Researcher: The target is an L,D-transpeptidase catalytic domain protein from Mycobacteriales, with this sequence: MHGLTTGFETGDVVRAVASISAHTFTVSINDEVVRTMPASMGKPSRPTPIGSFTALSKERTVTFDSRTIGIPLSSPEGYLIQGQYAVRVTWSGVYVHSAPWSVDSQGYANVSHGCINLSPDNAAWYFDTVHIGDPIIVQA

The starting minibinder is: QDVDKLGIKNPRLRRRAARMLREYYAILNPLGRRELRERAERATRAAGSDEARFDAFRRVAGEFPPV

In silico complex, binder last:
């Protein structure tokens, strides 16, 4: 018996699967694949963690600040940038986000520091589609 | 222009490389930009075709994403 529910009921379960080896981020709605996206995950020295996660938060804009991991802004590796269309995967700071700089590596090579990099259009689409609590699976 | 230093003559590959440089420069600090440019120029100098120059550039640039 289905009743009308408030605020939460879209009726859809949005499941994402990140394949590190295939360099893809594949989204299914109610078990039907609706989009397969080129992705770039963490480089071997900074791997994206394998496991079963959920979308923890959604932030249209997030600040990535190298000082939070002990890297001064004056270092060649220092950064203070705005990430766009960010969906949090771990509380330690792994996100799915827009990464226009790595578009030519997406689908080809893993070059991030652990985040799941998508093109601007694909990141925006996933951001607009996913609900907090929806599954995100990261696999080899 | 910095893309001119990569030696890529094919217009489509040159436009892709220019876009990549622009996007990387938006997220790298001044030291990171200099390092990217210098290493990319070195790597592409050794390559024998536009495709090989673009591949060398992409490989070097892939060392630079901060996130």

How does it sit?

Modeller: All structures and binding effects here are computed predictions, with no experimental measurements behind them. On binder helix 2, R16 and R19 form salt bridges with target D104, while E23, Y24 and I27 gather around target W101. Binder M20 and R58 also rest against D104. After helix 2, binder N29 and L31 meet the target loop spanning L73 to G78. The binder's tail, P65 to V67, lies against target F64, Y79, W101 and V111.

Researcher: What's the verdict on E41→R/R58→L? Binder E41, in helix 3, has no steady target contact, and R58, in helix 4, leans on target D104.

Modeller: Favourable: predicted binding improves, so this becomes the incumbent, the design that further substitutions build on. R41 has no steady contact either, and L58 still meets D104. Leucine may supply that packing with a less flexible side chain, but neither substitution can be credited separately.

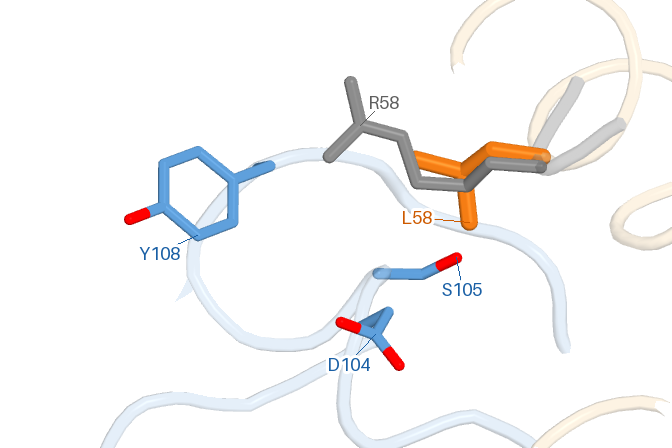
R58→L near target D104, S105 and Y108, with the old side chain gray, the new one orange and target residues blue. In every panel, a dashed line is a polar contact in that particular model; the discussion ignores those that don't recur across predictions.

Researcher: Binder I27, in helix 2, touches target I81 and W101. After I27→W, does binding go down?

Modeller: Yes, predicted binding drops far below the incumbent's. No reliable pose emerges, so the new contacts are unknown. Tryptophan may be too bulky for the space isoleucine fills.

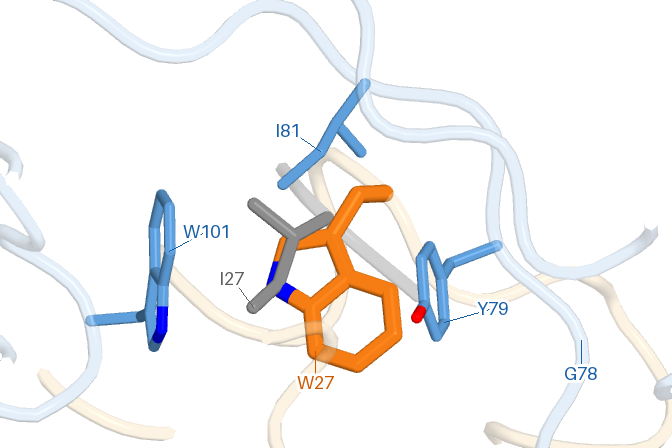
I27→W with target G78, Y79, I81 and W101.

Researcher: On the same helix, binder Y24 lies against target W101. Would Y24→F lose grip?

Modeller: Yes, its modelled grip loosens greatly. F24 only grazes W101, and the binder shifts position. Phenylalanine lacks just the hydroxyl, which may help seat the ring, though no hydrogen bond from it to the target is evident.

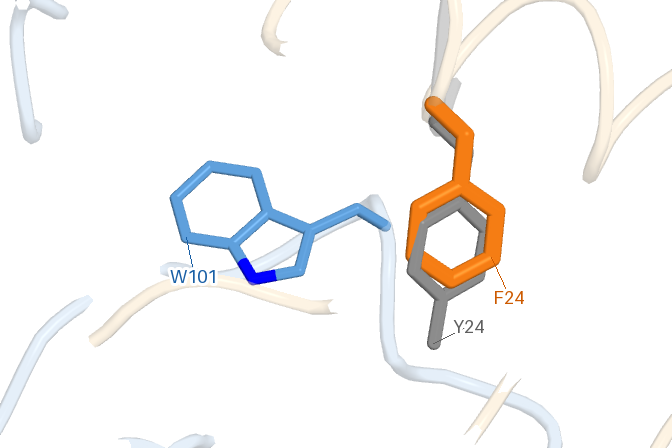
Y24→F beside target W101.

Researcher: Binder E23, also in helix 2, rests on target P100 and W101. How does E23→P fare against the incumbent?

Modeller: It fares far worse in the prediction, with no dependable placement. Proline lacks the backbone NH that a helix uses for hydrogen bonding, so it probably distorts this contact surface.

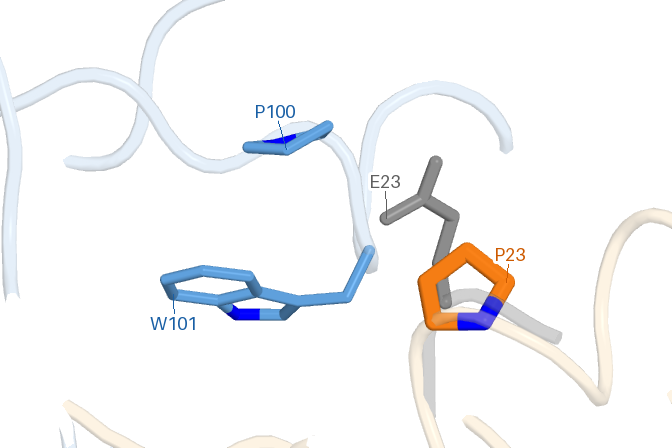
E23→P beside target P100 and W101.

Researcher: Back at binder I27, against target I81 and W101, what's the verdict on I27→K?

Modeller: Unfavourable, with much weaker predicted binding and an uncertain pose. Burying a charge between hydrophobic side chains is likely costly. Taken with the tryptophan variant, this suggests a site suited to a moderately sized nonpolar residue.

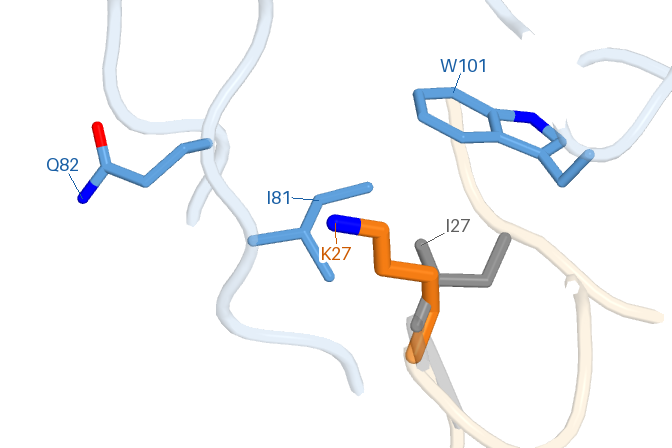
I27→K with target I81, Q82 and W101.

Researcher: Binder R16, in helix 2, forms a salt bridge with target D104. Does R16→S lower binding?

Modeller: Yes, computed binding goes down sharply. S16 hydrogen-bonds to D104, but a neutral hydroxyl apparently cannot replace the attraction between opposite charges.

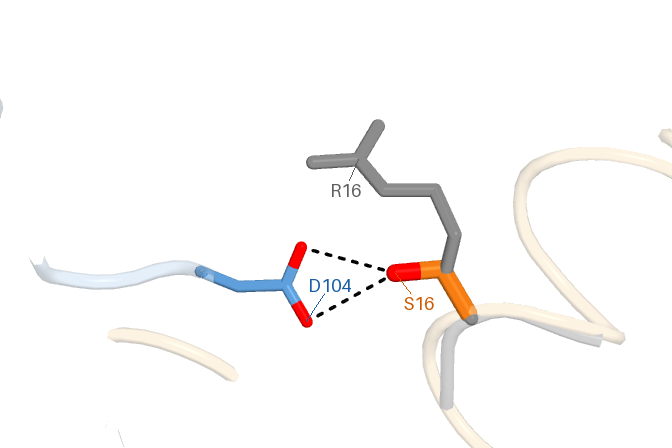
R16→S beside target D104.

Researcher: If that same salt-bridging arginine is changed by R16→N, would the binder lose grip?

Modeller: Yes, its grip is expected to loosen greatly. N16 hardly reaches target D104. Both replacements are shorter and uncharged, so arginine's reach and charge probably matter.

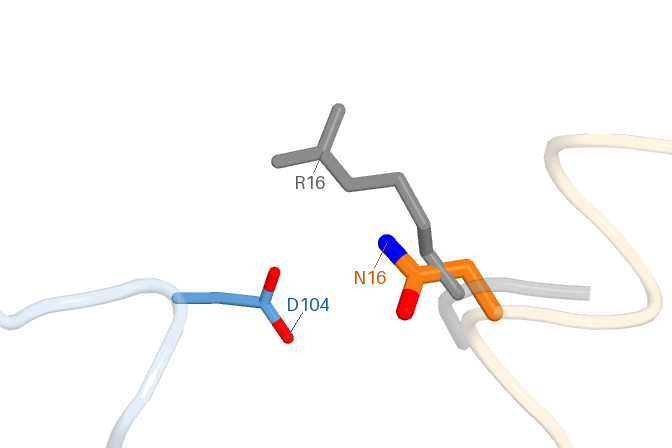
R16→N beside target D104.

Researcher: The binder's terminal V67 nestles against target F64, Y79 and W101. How does V67→N compare with the incumbent?

Modeller: It is predicted to fare far worse. N67 touches target F64 and C115, and its backbone hydrogen-bonds to H97 and N117, but it leaves Y79 and W101. Binder P66 picks up target I81 and W101, while binder N29 loses its bond to target G78. The added contacts seemingly fail to compensate for putting a polar amide in an aromatic pocket.

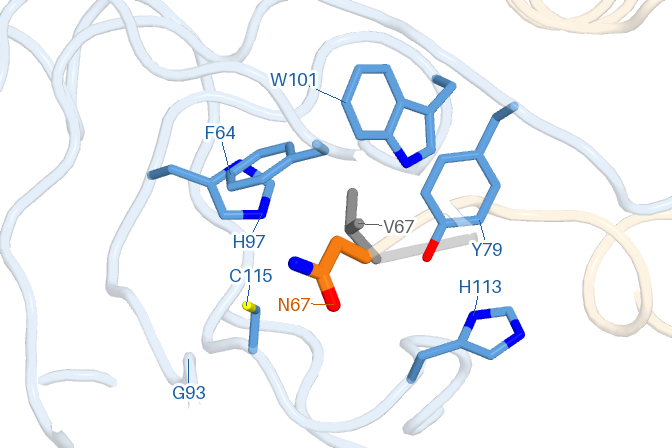
V67→N with target F64, Y79, H97, W101 and C115.

Researcher: Binder N29, in the loop after helix 2, hydrogen-bonds to the backbone of target L73, S75 and G78. What's the verdict on N29→L?

Modeller: Unfavourable, with weaker predicted binding. L29 settles against target L73, G78 and Y79, but its side chain cannot form hydrogen bonds. The packing probably repays only part of that loss.

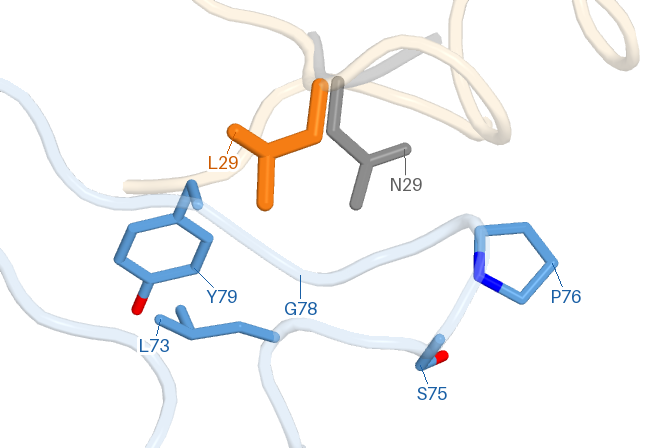
N29→L with target L73, S75, G78 and Y79.

Researcher: Does binding go down when N29→T replaces that asparagine bonded to the target backbone?

Modeller: Yes, it falls steeply in the prediction. T29 merely brushes target G78. Threonine is polar, but seems too short to reproduce either the amide's bonds or leucine's packing.

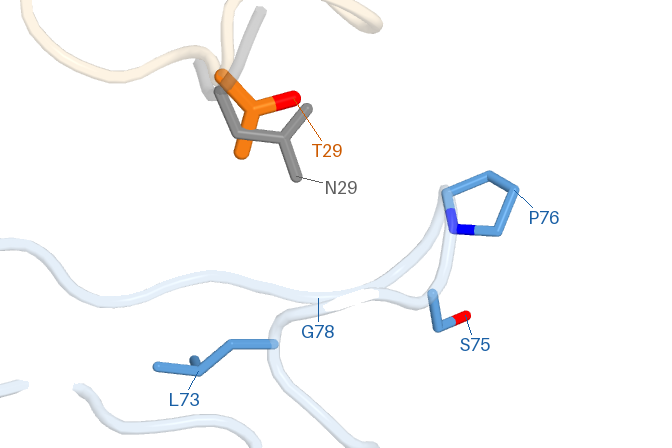
N29→T with target L73, S75, P76 and G78.

Researcher: In the binder's tail, P66 touches target Y79, and V67 touches target F64, Y79 and W101. Would P66→R/V67→Y lose grip?

Modeller: Yes, its computed grip is far looser, and no trustworthy pose is found. Losing proline could make the tail floppier, or tyrosine could overfill the pocket. This variant cannot separate those effects.

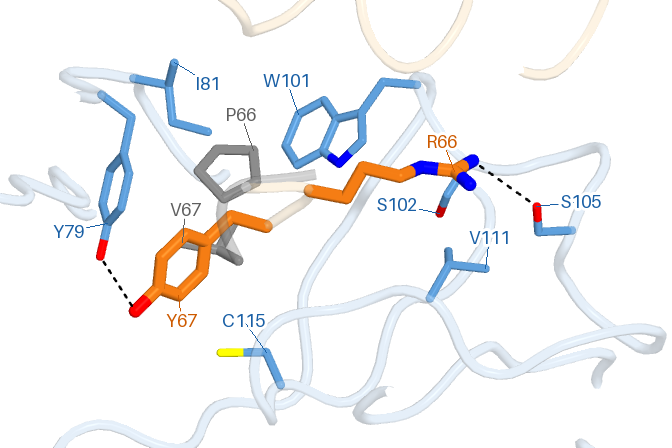
P66→R/V67→Y with target Y79, I81, W101, V111 and C115.

Researcher: How does V67→I fare, at that same contact with target F64, Y79 and W101?

Modeller: It fares better in the prediction and becomes the incumbent. I67 keeps those contacts and also reaches target I81. Its extra carbon plausibly fills spare room while preserving valine's branched, hydrophobic character.

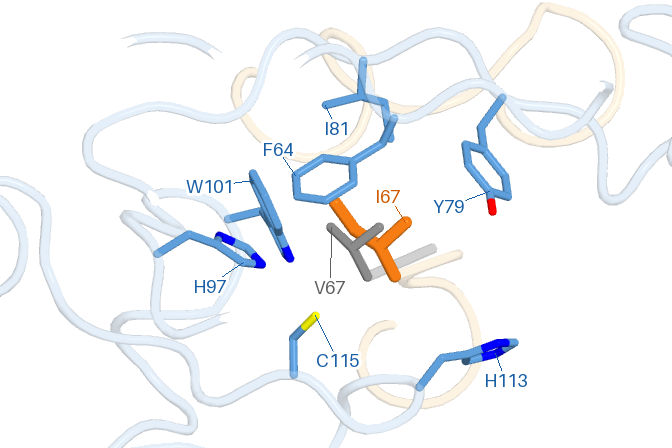
V67→I with target F64, Y79, I81, H97 and W101.

Researcher: In this incumbent, binder E23 rests on target P100 and W101, and binder N29 bonds to the backbone of target S75 and G78. What's the verdict on E23→K/N29→T?

Modeller: Strongly unfavourable for predicted binding. K23 keeps W101 but loses P100, and T29 only skims the target loop. Binder I67 gains target H97, while binder L58 loses target D104. N29→T was already very damaging alone, so the charge reversal's own effect is unclear.

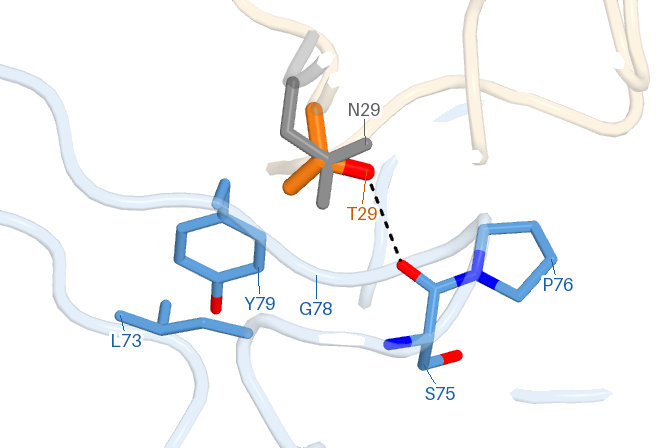
N29→T with target L73, S75, G78 and Y79.

Researcher: Binder E63, in helix 4, hydrogen-bonds through its backbone to target K43. After E63→A, does binding go down?

Modeller: Yes, modelled binding goes far down, leaving no convincing pose. Alanine retains the backbone group, so that contact doesn't explain the result.

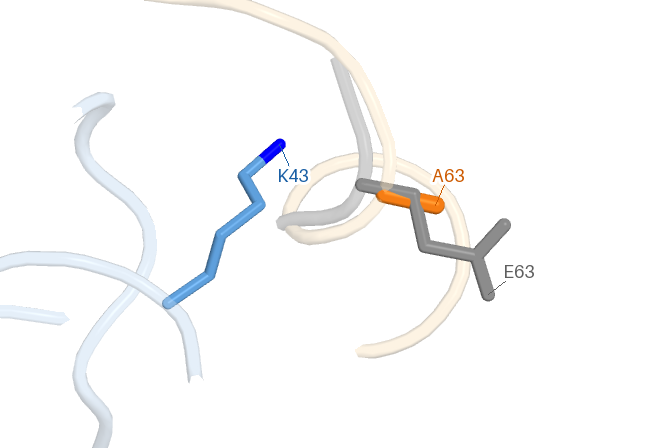
E63→A beside target K43.

Researcher: Its helix 4 neighbour G62 has only glancing contact with target K43 and V111. Would G62→Y lose grip?

Modeller: Yes, its predicted grip slackens greatly. Y62 lies against target A109 and V111, but target D104 loses both the salt bridge from binder R16 and the packing from binder L58. The large ring may lever the binder away from that patch.

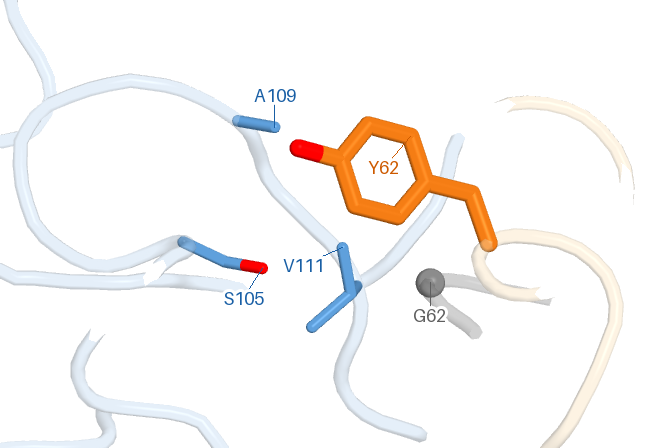
G62→Y with target S105, A109 and V111.

Researcher: Returning to binder N29 and its bonds to the backbone of target S75 and G78, how does N29→H fare?

Modeller: Far worse than the incumbent, by prediction, and its placement is unresolved. Histidine can form hydrogen bonds, but its ring probably cannot match the geometry of asparagine's compact amide.

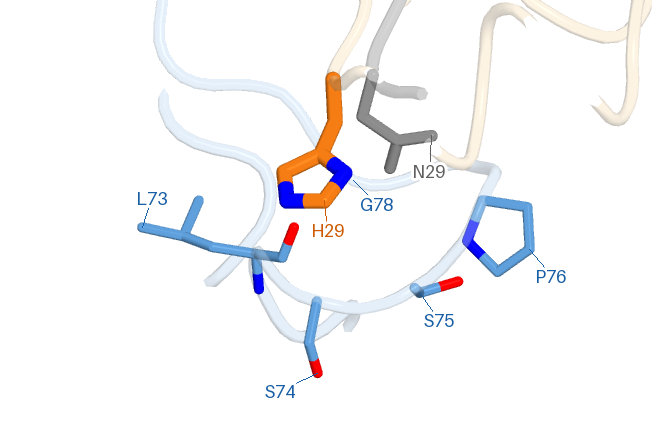
N29→H with target L73, S74, S75, P76 and G78.

Researcher: Binder L58, in helix 4, sits against target D104. What's the verdict on L58→Y?

Modeller: Unfavourable, with much weaker computed binding and no reliable arrangement of the complex. Both leucine and flexible arginine fit here, so the difficulty may be tyrosine's broad, rigid ring.

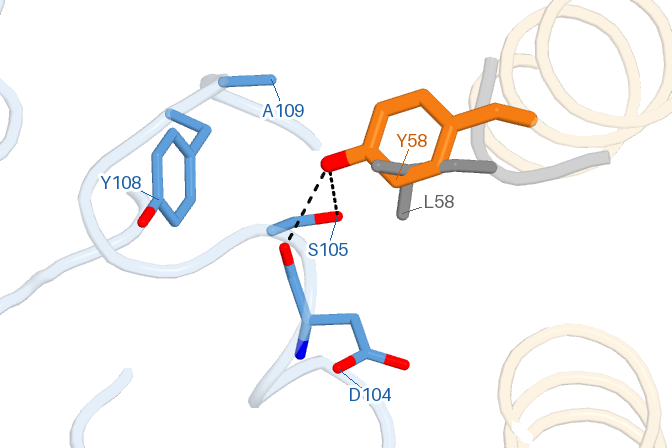
L58→Y with target D104, S105, Y108 and A109.

Researcher: Binder P65, in the tail, touches target W101 and V111. After P65→D, does binding go down?

Modeller: No, predicted binding goes up instead, making this the incumbent. D65 keeps both contacts, adds packing against target S112, and hydrogen-bonds to target W101 and N117, with its backbone bonding to target H113. Binder I67 gains contact with target H97 and a backbone-to-backbone bond with target C115, although binder E63 loses its bond to target K43. The carboxylate likely accepts hydrogen bonds that proline's ring cannot, and the freer backbone may let the tail settle more closely.

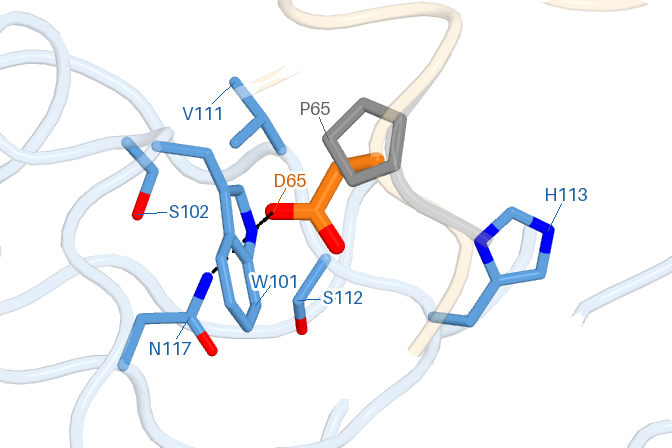
P65→D with target W101, V111, S112, H113 and N117.

Researcher: Which design is best overall?

Modeller: The one carrying E41→R/R58→L/P65→D/V67→I. It is predicted to bind far better than the start, with a confidently modelled interface. Its sequence is: QDVDKLGIKNPRLRRRAARMLREYYAILNPLGRRELRERARRATRAAGSDEARFDAFLRVAGEFDPI

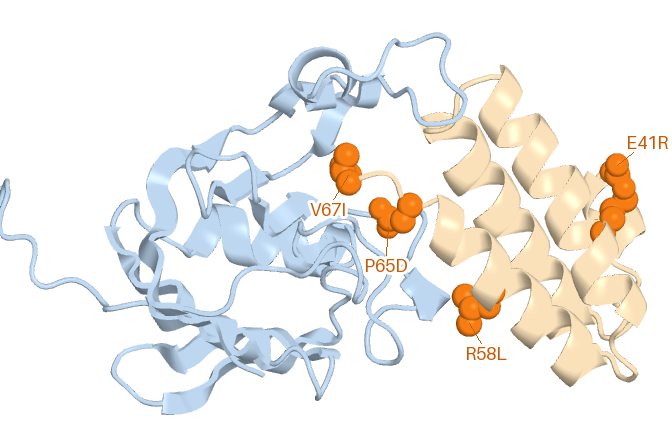
The final complex, with the target pale blue, the binder pale orange and the side chains of E41→R/R58→L/P65→D/V67→I as orange spheres.

Researcher: What does this target want from a binder?

Modeller: Around target D104, the predictions favour a long, positive side chain at binder position 16. Binder R19, M20, F54 and L58 complete that patch, though the first three are never varied and leucine's benefit isn't isolated. Around target W101, they favour an unbroken helix 2 with tyrosine at 24 and a medium hydrophobic residue, isoleucine, at 27. The backbone of the target's L73 to G78 loop is best matched by asparagine at binder position 29. In the binder's tail, they favour aspartate at 65, bonding to target W101 and N117, and isoleucine at 67, filling the pocket lined by target F64, Y79, I81 and W101.

On the binder, they argue against short neutral residues at 16, proline at 23, dropping the hydroxyl at 24, lysine at 27, alanine at 63 and asparagine at 67. They also disfavour large rings at 27, 58 and 62, and added packing that comes at the cost of the salt bridge from R16 or the hydrogen bonds from N29.